# Reshaping a nanobody's interface with a glucosaminidase

The target was a glucosaminidase from Lentisphaerota.

Target sequence: MNFKLRYWKRIFISGIFALYLSSCNSPENQMPPASESYRTVRNEPIMGHGEANVYQLEKFFLKYNPKINRTYLRNVTNAYLKQCSYERVNSDVAFIQMCHETNFLRFGNQVKLYQNNFAGIGATDNGARGASFKTIDEGVRAQVQHLKAYASTAKLNGRCVDPRFNEVKRGSAVYVSELGNGRWATDPDYAKKLLAKINELYRLNSIN

Starting nanobody sequence: EVQLVESGGGLVQAGGSLRLSCVASGITISTYRMAWYRQPPGNERDWVATIGRSGTSYADSVKGRFTVSRDNAKNTLYLQMNSLEPEDTATYYCWDSRDNIWGQGTLVTVSS

In silico complex, binder last:
């Protein structure tokens, strides 16, 4: 329950652990200041400007799927930055959601790679395969528009390609913490899983 | 309780300058990512500028004209706006990354 306080104070040697040990007695590397290494966000707005650039997003991604085709990853990541900027959606949220939904672009469940369906739109627990989009850009656009449907009552800036846009109660989830339990996903831990990945993105890149 | 209070808005002619201020309480702004957003009449809130540990960043539409800065002693965020254009007309908001909150906003009107 309050493991965060104890966890913070006792983690000298974390994922950066090998780097500190390999530095061999450097005074600056001996103990990272826990309160200054990164921030932990309890929540994140779905609308707004994402902080991570293309290189920071890819650095995070490659930690978890280093064998991905790099041209494909770059194309996907650029599509997120472009579509998120266009609709004013937080690209940190949208990109991290994709990582969660596709198991870092491995897919492998009901939604297949060729569908360009990065968020499982229209896939159900009852076996429905979900939507298909002709291009990466259209698939990313659909996810971004679906997020905006939840997070805002504003009009879309682009032509709607989200086949489920009108099924969303507009503005019903403004923050990541409001997703799950029937909003976007049935998983009651959905928001916690997304926020954990967002915090890891920020930790890995020293974003605070 | 965290509060962000914007001021410095007003009417200015195109080509003019304004400096906006955001006085913060309940947060030490020097240690967190802070940002300016703006909402043009009838439109969505747009990102303008961010200041954080790794420096500053700007929307393309304001690069070279606007400068974000902060005064740690006064716990105040600034936006210096130069070479103002009518398209800069908006309500300007301060935002803090720790709490994801907004100030009340300050209106900037740029006349041609």
């Amino acid at each position: 329950m309050n493991f965060k306080l104890r966890y913070w104070k006792r983690i000298f040697i974390s994922g950066i652990f090998a780097l500190y040990l390999s530095s061999c007695n450097s005074p600056e590397n001996q103990m990272p200041p826990a309160s200054e290494s990164y921030r932990t966000v309890r929540n994140e707005p779905i609308m707004g400007h994402g902080e991570a650039n293309v290189y920071q997003l890819e650095k995070f991604f490659l930690k978890y799927n280093p064998k991905i085709n790099r041209t494909y990853l770059r194309n996907v990541t650029n599509a997120y930055l472009k579509q998120c900027s266009y609709e004013r959606v937080n690209s940190d949220v949208a990109f991290i959601q994709m990582c969660h939904e596709t198991n870092f672009l491995r897919f492998g469940n009901q939604v297949k790679l060729y569908q360009n369906n990065f968020a499982g739109i229209g896939a159900t627990d009852n076996g429905a395969r979900g939507a298909s989009f002709k291009t990466i850009d259209e698939g990313v656009r659909a996810q971004v528009q679906h997020l905006k449907a939840y997070a805002s009552t504003a009009k879309l800036n682009g032509r709607c390609v989200d086949p489920r846009f009108n099924e969303v109660k507009r503005g019903s989830a403004v923050y990541v913490s409001e997703l799950g339990n029937g909003r976007w996903a049935t998983d009651p831990d959905y928001a916690k899983k997304l926020l954990a990945k967002i915090n890891e993105l920020y930790r890995l890149n020293s974003i605070n | 309780e965290v509060q962000l209070v914007e001021s410095g808005g007003g009417l200015v002619q195109a080509g003019g300058s304004l400096r906006l201020s955001c006085v913060a309480s309940g947060i030490t702004i020097s240690t967190y990512r802070m940002a300016w957003y703006r909402q043009p009449p009838g439109n969505e809130r747009d990102w303008v500028a961010t200041i954080g540990r790794s420096g500053t960043s700007y929307a393309d539409s304001v690069k070279g004209r606007f400068t974000v800065s902060r005064d740690n002693a006064k716990n105040t965020l600034y936006l210096q706006m130069n070479s103002l254009e009518p398209e800069d007309t908006a309500t300007y908001y301060c935002w803090d990354s720790r709490d994801n909150i907004w100030g009340q906003g300050t209106l900037v009107t740029v006349s041609s």

All structures and changes in binding were predicted by computer, not measured in the lab.

## The CDR loops and the target's Arg42, Glu51 and Arg88

The first round combined Tyr32Asp in CDR1 with Asp99Gln in CDR3 (numbered sequentially along the chain), and predicted affinity for the target went up. Neither original residue had made a lasting contact. Gln99 now formed a hydrogen bond to the target's Arg42, while Asp32 brushed its Arg39 and Asn208. Either the new bond or the negative charge near Arg39 could have helped. Elsewhere, the binder's Arg33 and Tyr37 settled against the target's Asn208 and Gly48, respectively, and its Asn100 left the target's Pro45. Both substitutions were carried forward.

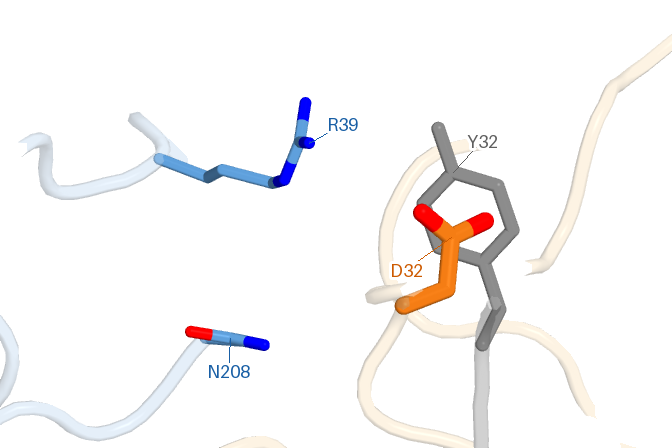
Tyr32Asp is shown with the old side chain in gray, the new one in orange, and the target's Arg39 and Asn208 in blue. Each close-up shows one of several predicted models, with close polar atoms joined by dashes; the text follows the consensus of the predictions, so the two can differ.

In the second round, Gly52Ser, Tyr58Met and Ala59Trp, all in CDR2, were together predicted to favor complex formation. Gly52 had only grazed the target's Asn208, whereas serine supplied a hydroxyl that hydrogen-bonded to its Glu51. Ala59 had made no stable contact, but the broad tryptophan ring lay against the target's Arg88, a pairing that generally suits arginine's flat, charged group. Position 58 had no consistent partner before or after.

The pose also shifted. The binder's Arg33 lost its salt bridge to the target's Glu51 and its contact with Asn208. In the framework, Tyr37 moved its hydrogen bond along the target's backbone from His49 to Met47, and the binder's Glu44 engaged the target's Thr153. All three substitutions were kept in the best design so far.

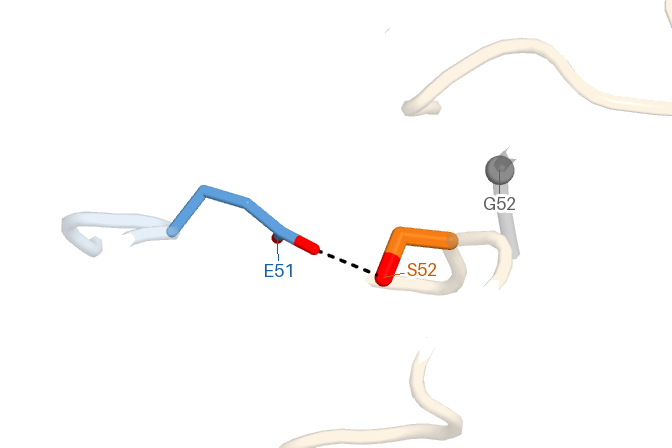
Gly52Ser is shown with the target's Glu51.

## Around the target's Asn43, Glu44 and Pro45

The third round, Arg33Lys in CDR1 with Trp95Tyr and Ser97Arg in CDR3, yielded a binder expected to grip the target much less firmly than the best design so far. Arg33 had formed a salt bridge with the target's Glu44 and rested against its Glu51. Trp95 had lain against the target's Pro45, and Ser97 had lightly touched its Asn208. The variant could not be placed reliably, so its contacts were unknown. Lysine kept the charge but lacked arginine's reach and broad hydrogen-bonding group, one possible cause among the three changes. None was retained.

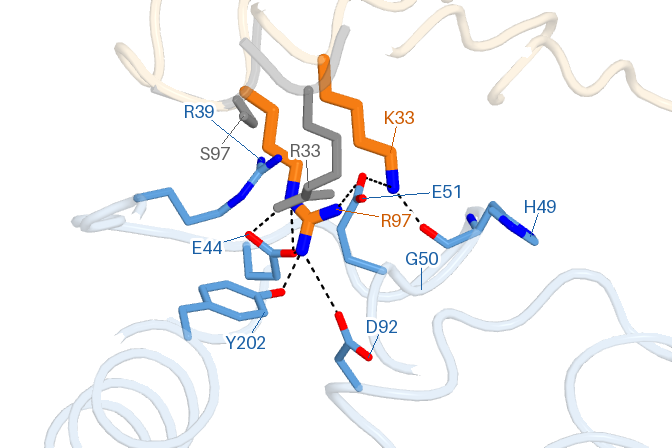
Ser97Arg and Arg33Lys appear with target residues including Arg39, Glu44, Glu51 and Tyr202.

When Thr31Pro in CDR1 and Asn100Ile in CDR3 were introduced in the fourth round, modelled binding weakened sharply. Thr31 had hydrogen-bonded to the target's Asn208 through both backbone and side chain. Proline, with neither an amide hydrogen nor a hydroxyl, hardly reached that residue. Ile100 still sat against the target's Asn43, as asparagine had. The binder also lost the hydrogen bonds from Ser52 and Ser54 to the target's Glu51, and from Tyr37 to the target's Met47. The pair was discarded.

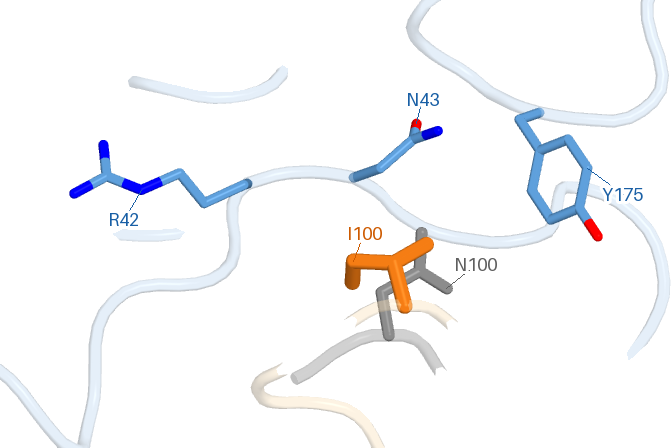
Asn100Ile is drawn with the target's Arg42, Asn43 and Tyr175.

Under Asn100Leu alone, in the fifth round, predicted affinity fell steeply. Asn100 had nestled against the target's Asn43, and the leucine variant had no dependable binding mode. Since leucine is similar in size but cannot hydrogen-bond through its side chain, this site probably preferred a polar residue. That suggested isoleucine might also have contributed to the preceding loss. Asn100 stayed.

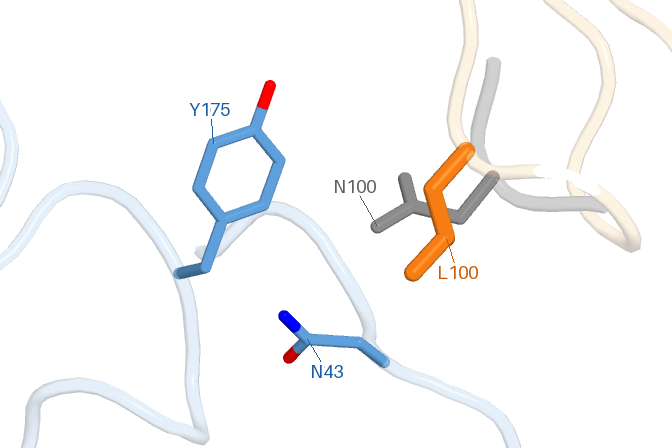
Asn100Leu is drawn with the target's Asn43 and Tyr175.

## The target's C-terminal tail and Arg88

In the sixth round, Arg33Ala with the CDR2 substitution Arg53Leu was predicted to strongly disfavor complex formation. Arg53 had hydrogen-bonded to the target's Ser206 backbone and to Asn208, against which it also leaned. Leucine could not supply those bonds, nor could alanine replace the salt bridge from Arg33 to the target's Glu44. No trustworthy complex emerged, and either loss could have been responsible. Both arginines were retained.

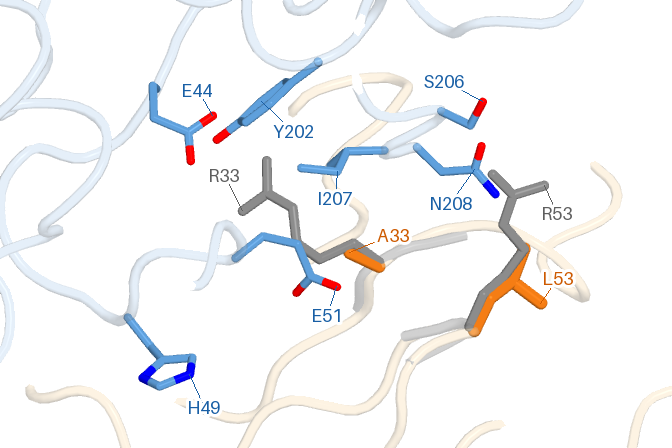
Arg33Ala and Arg53Leu are overlaid on the earlier pose, with target residues including Glu44, Glu51, Ser206 and Asn208.

The seventh round, Trp59Ala, gave a binder predicted to hold the target less firmly than the best design so far. Tryptophan had rested on the target's Arg88, whereas alanine found no lasting partner, and the nanobody adopted a different pose. This reversal isolated one of the second round's substitutions and supported a contribution from the large ring, perhaps in steadying the binder's orientation. Trp59 was kept.

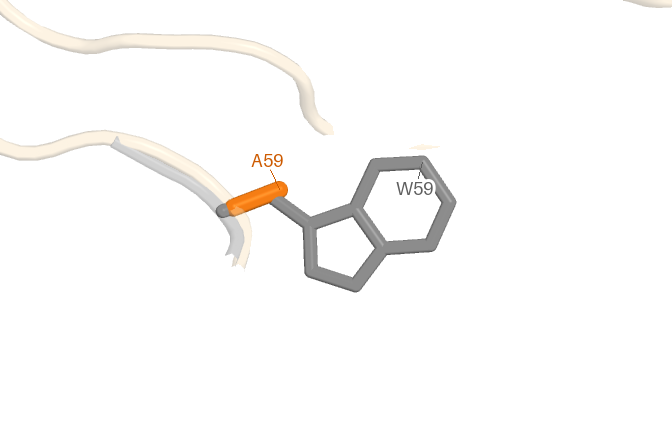
Trp59Ala is shown with the old binder laid onto the new pose and no target residue near enough to draw.

With Arg53Tyr and Ser97Thr introduced in the eighth round, computed binding became much weaker, and no reliable pose was found. Tyrosine replaced the flexible, charged side chain that had bonded to the target's Ser206 and Asn208 with a rigid, neutral ring. Threonine added a methyl group where Ser97 had just reached Asn208. Disruption at the target's tail was plausible, although Arg53 was never changed alone. Neither substitution was adopted.

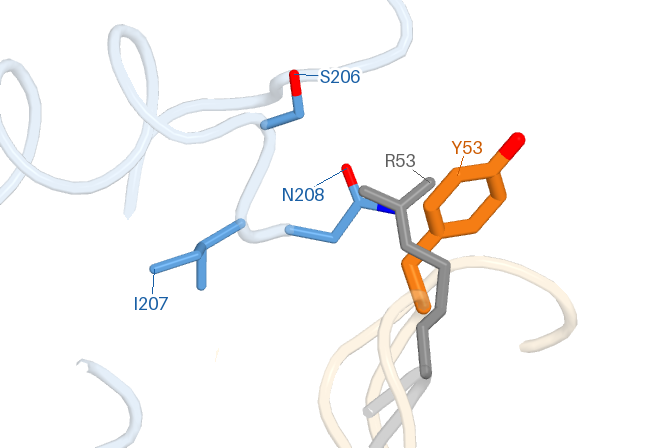
Arg53Tyr appears with the target's Ser206, Ile207 and Asn208.

## The target's Glu44 to Glu51 stretch

Under Trp95Tyr and Ser97Asn, in the ninth round, predicted affinity went down. Tyr95 preserved tryptophan's contact with the target's Pro45, and Asn97 exchanged serine's faint touch on the target's Asn208 for a hydrogen bond to its Glu44. In the binder's framework, however, Tyr37 lost its bond to the target's Met47 backbone, and Asp46 no longer pressed against the target's Arg88. The new hydrogen bond apparently did not make up for the smaller ring or these distant losses, and the pair was dropped.

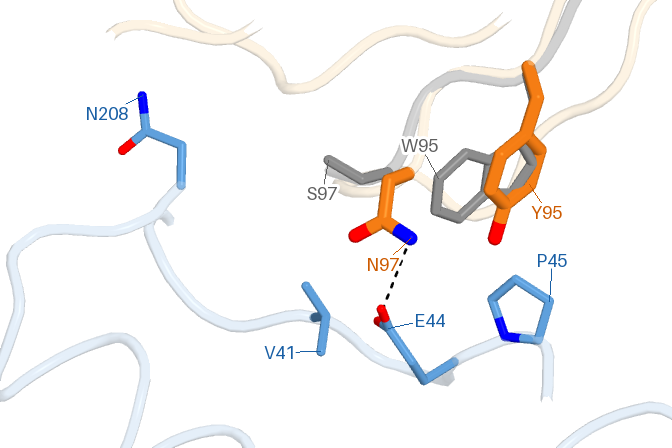
Ser97Asn and Trp95Tyr are shown with the target's Val41, Glu44, Pro45 and Asn208.

The tenth round paired Arg33Val with Ser57Asp in CDR2, which in the prediction heavily disfavored complex formation. Ser57 had lain against the target's His49 and hydrogen-bonded to it. Aspartate brought a negative charge toward a stretch that already carried glutamates, while valine removed the positive charge that had paired with the target's Glu44. Both changes could have spoiled the charge match, but the variant's placement was too uncertain to tell. It was set aside.

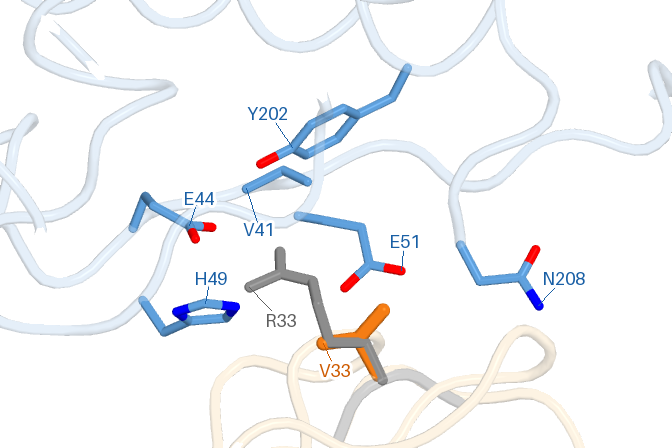
Arg33Val is overlaid on the earlier pose, with target residues including Glu44, His49, Glu51 and Tyr202.

In the eleventh round, Ser54His in CDR2 and Ser97Asn produced a binder expected to grip far less firmly than the best design so far. Ser54 had hydrogen-bonded to the target's Glu51, and Ser97 had skimmed its Asn208. No convincing pose remained. Because Asn97 had been accommodated with a milder loss in the ninth round, suspicion fell on the bulky histidine, though the comparison did not isolate it. Both serines stayed.

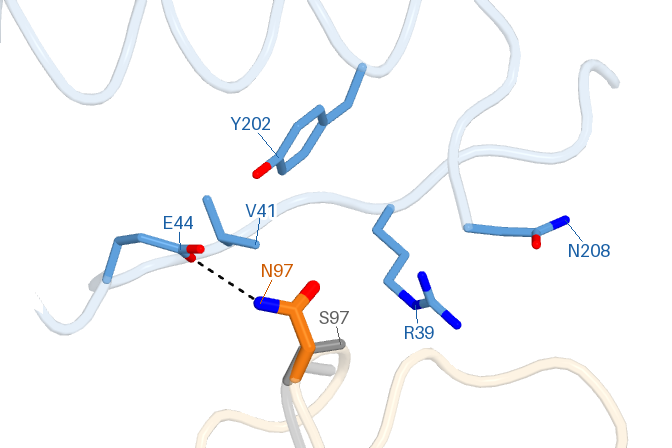
Ser97Asn is drawn with the target's Arg39, Val41, Glu44, Tyr202 and Asn208.

When Ser54Glu was introduced alone in the twelfth round, predicted binding weakened greatly. Serine's hydrogen bond to the target's Glu51 gave way to a close approach of like charges, and the binder's Arg53 lost its hydrogen bond to the target's Asn208. Trading a donor for a repelling carboxylate was the likely cause. Together with the histidine variant, this pointed to a small hydrogen-bond donor at position 54, and serine was retained.

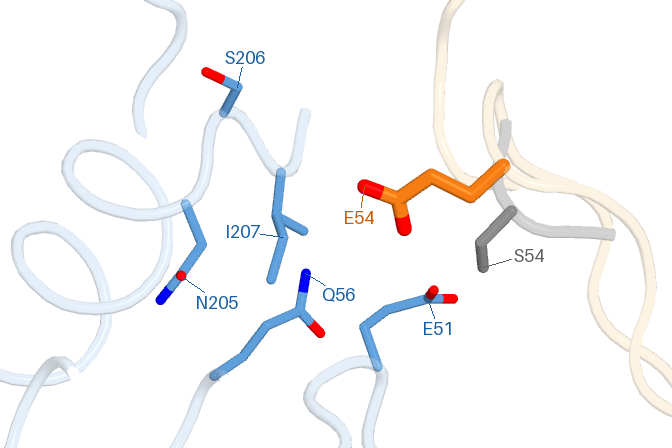
Ser54Glu appears with target residues including Glu51, Gln56 and Ser206.

Under Ser52Asp, in the thirteenth round, computed affinity dropped sharply. Ser52 had also bonded to the target's Glu51, and aspartate would have presented an acid to an acid. The variant had no credible pose in which to confirm the repulsion, but the result echoed the one at position 54. It was not carried forward.

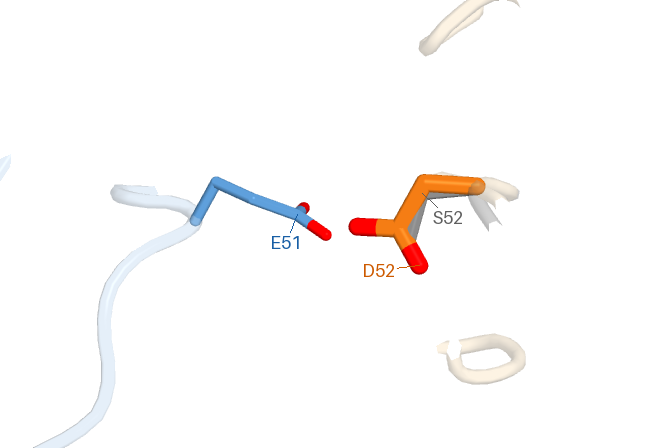
Ser52Asp is overlaid on the earlier pose beside the target's Glu51.

In the fourteenth round, Arg33Lys and Trp59Gly were predicted to work strongly against complex formation, and the binder could not be positioned with confidence. Glycine removed the ring that had met the target's Arg88, while lysine altered the side chain that had engaged its Glu44 and Glu51. The loss exceeded that from Trp59Ala, which could have reflected lysine's poorer fit, glycine's flexibility or both. The best design so far was unchanged.

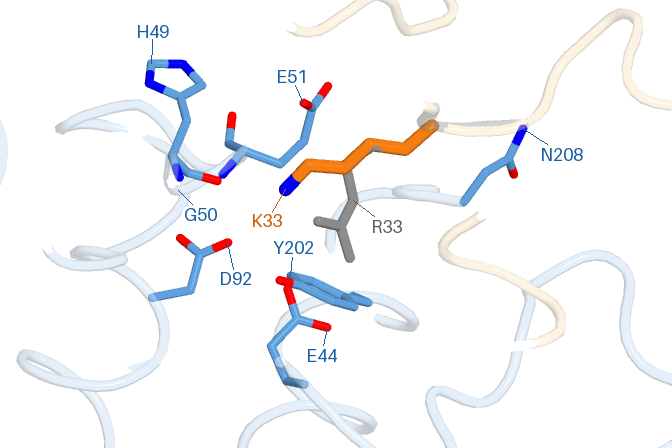
Arg33Lys is overlaid on the earlier pose, with target residues including Glu44, Glu51, Asp92 and Tyr202.

## The CDR3 and CDR1 side of the interface

The fifteenth round, Gln99Glu, yielded a binder predicted to grip the target more firmly than the best design so far. By this stage Gln99 no longer held its earlier bond to the target's Arg42, and Glu99 had no persistent contact either. The substitution added a negative charge with little change in shape, but the contacts did not explain the gain. Glu99 was carried forward.

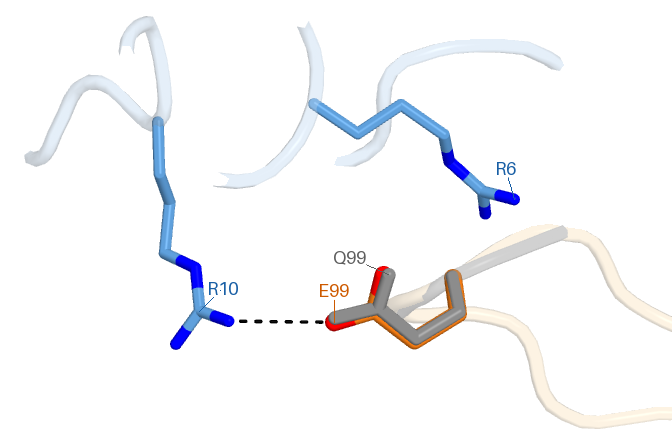
Gln99Glu is shown with the old binder laid onto the new pose, alongside the target's Arg6 and Arg10.

Once Ser52Lys, Ser97Glu and Asn100Pro were introduced in the sixteenth round, modelled binding was far weaker. In the best design so far, Ser52 bonded to the target's Glu51, Ser97 now bonded to the backbone of its Asn208, and Asn100 touched its Asn43. The variant gave no reliable complex. Lysine offered Glu51 a complementary charge but might have been too long, glutamate lacked serine's hydroxyl, and proline could have distorted CDR3. Their effects could not be separated, and all three were discarded.

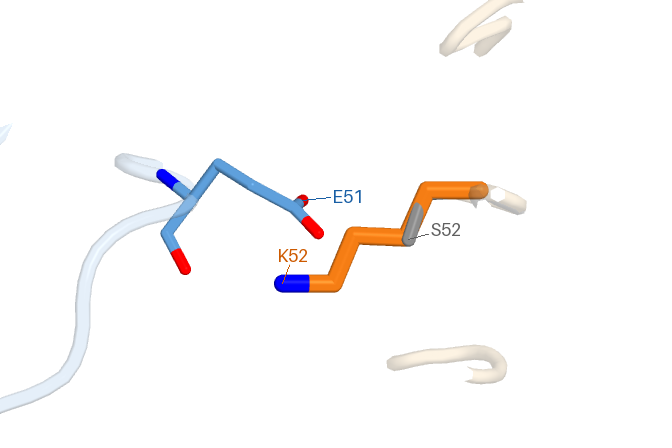
Ser52Lys is overlaid on the earlier pose with the target's Glu51.

Under Arg33Tyr, in the seventeenth round, predicted affinity fell steeply. Arg33 had formed a salt bridge with the target's Glu44, lain against its Glu51 and Tyr202, and hydrogen-bonded to the backbone of its Asn208. With tyrosine, no dependable pose was found. This single substitution showed that position 33 mattered in its own right. A need for arginine's combination of charge, length and shape would also fit the lysine, alanine and valine variants. Arg33 was kept.

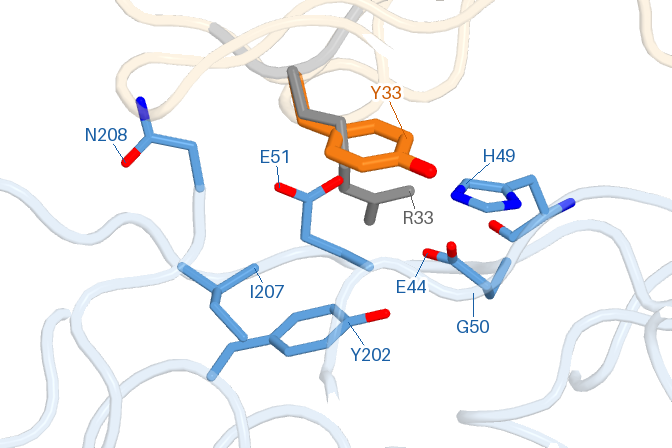
Arg33Tyr is overlaid on the earlier pose, with target residues including Glu44, Glu51, Tyr202 and Asn208.

## The interface as a whole

The best design overall came from the fifteenth round and was predicted to bind far better than the starting nanobody. It differed from the start by Tyr32Asp, Gly52Ser, Tyr58Met, Ala59Trp and Asp99Glu.

Final nanobody sequence: EVQLVESGGGLVQAGGSLRLSCVASGITISTDRMAWYRQPPGNERDWVATISRSGTSMWDSVKGRFTVSRDNAKNTLYLQMNSLEPEDTATYYCWDSRENIWGQGTLVTVSS

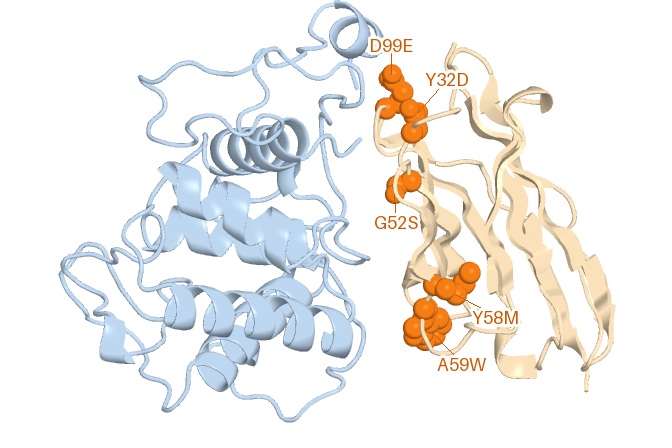
The final complex is shown with the target in pale blue, the binder in pale orange, and the side chains that differ from the start as orange spheres.

The predictions favored a largely polar binding surface. Single substitutions gave the clearest support to arginine at binder position 33, linking the target's Glu44 and Glu51 to its tail, and to small hydroxyl side chains at 52 and 54, bonded to Glu51. They also supported tryptophan at 59 against the target's Arg88, asparagine at 100 beside its Asn43 and, for unexplained reasons, glutamate over glutamine at 99.

Other positions were changed only in combination, so their preferences were less certain. The favored design used Thr31 and Ser97 to hydrogen-bond to the target's Asn208, Asp32 to form a salt bridge with its Arg39, Ser57 to engage its His49, and Trp95 to cover its Pro45. The binder's framework residues Tyr37, Glu44, Asp46, Trp47 and Trp102 also met the target but were never varied.

The predictions argued against replacing the binder's Arg33, putting acidic or probably any bulky side chains opposite the target's Glu51, removing the ring at binder position 59, or making position 100 hydrophobic.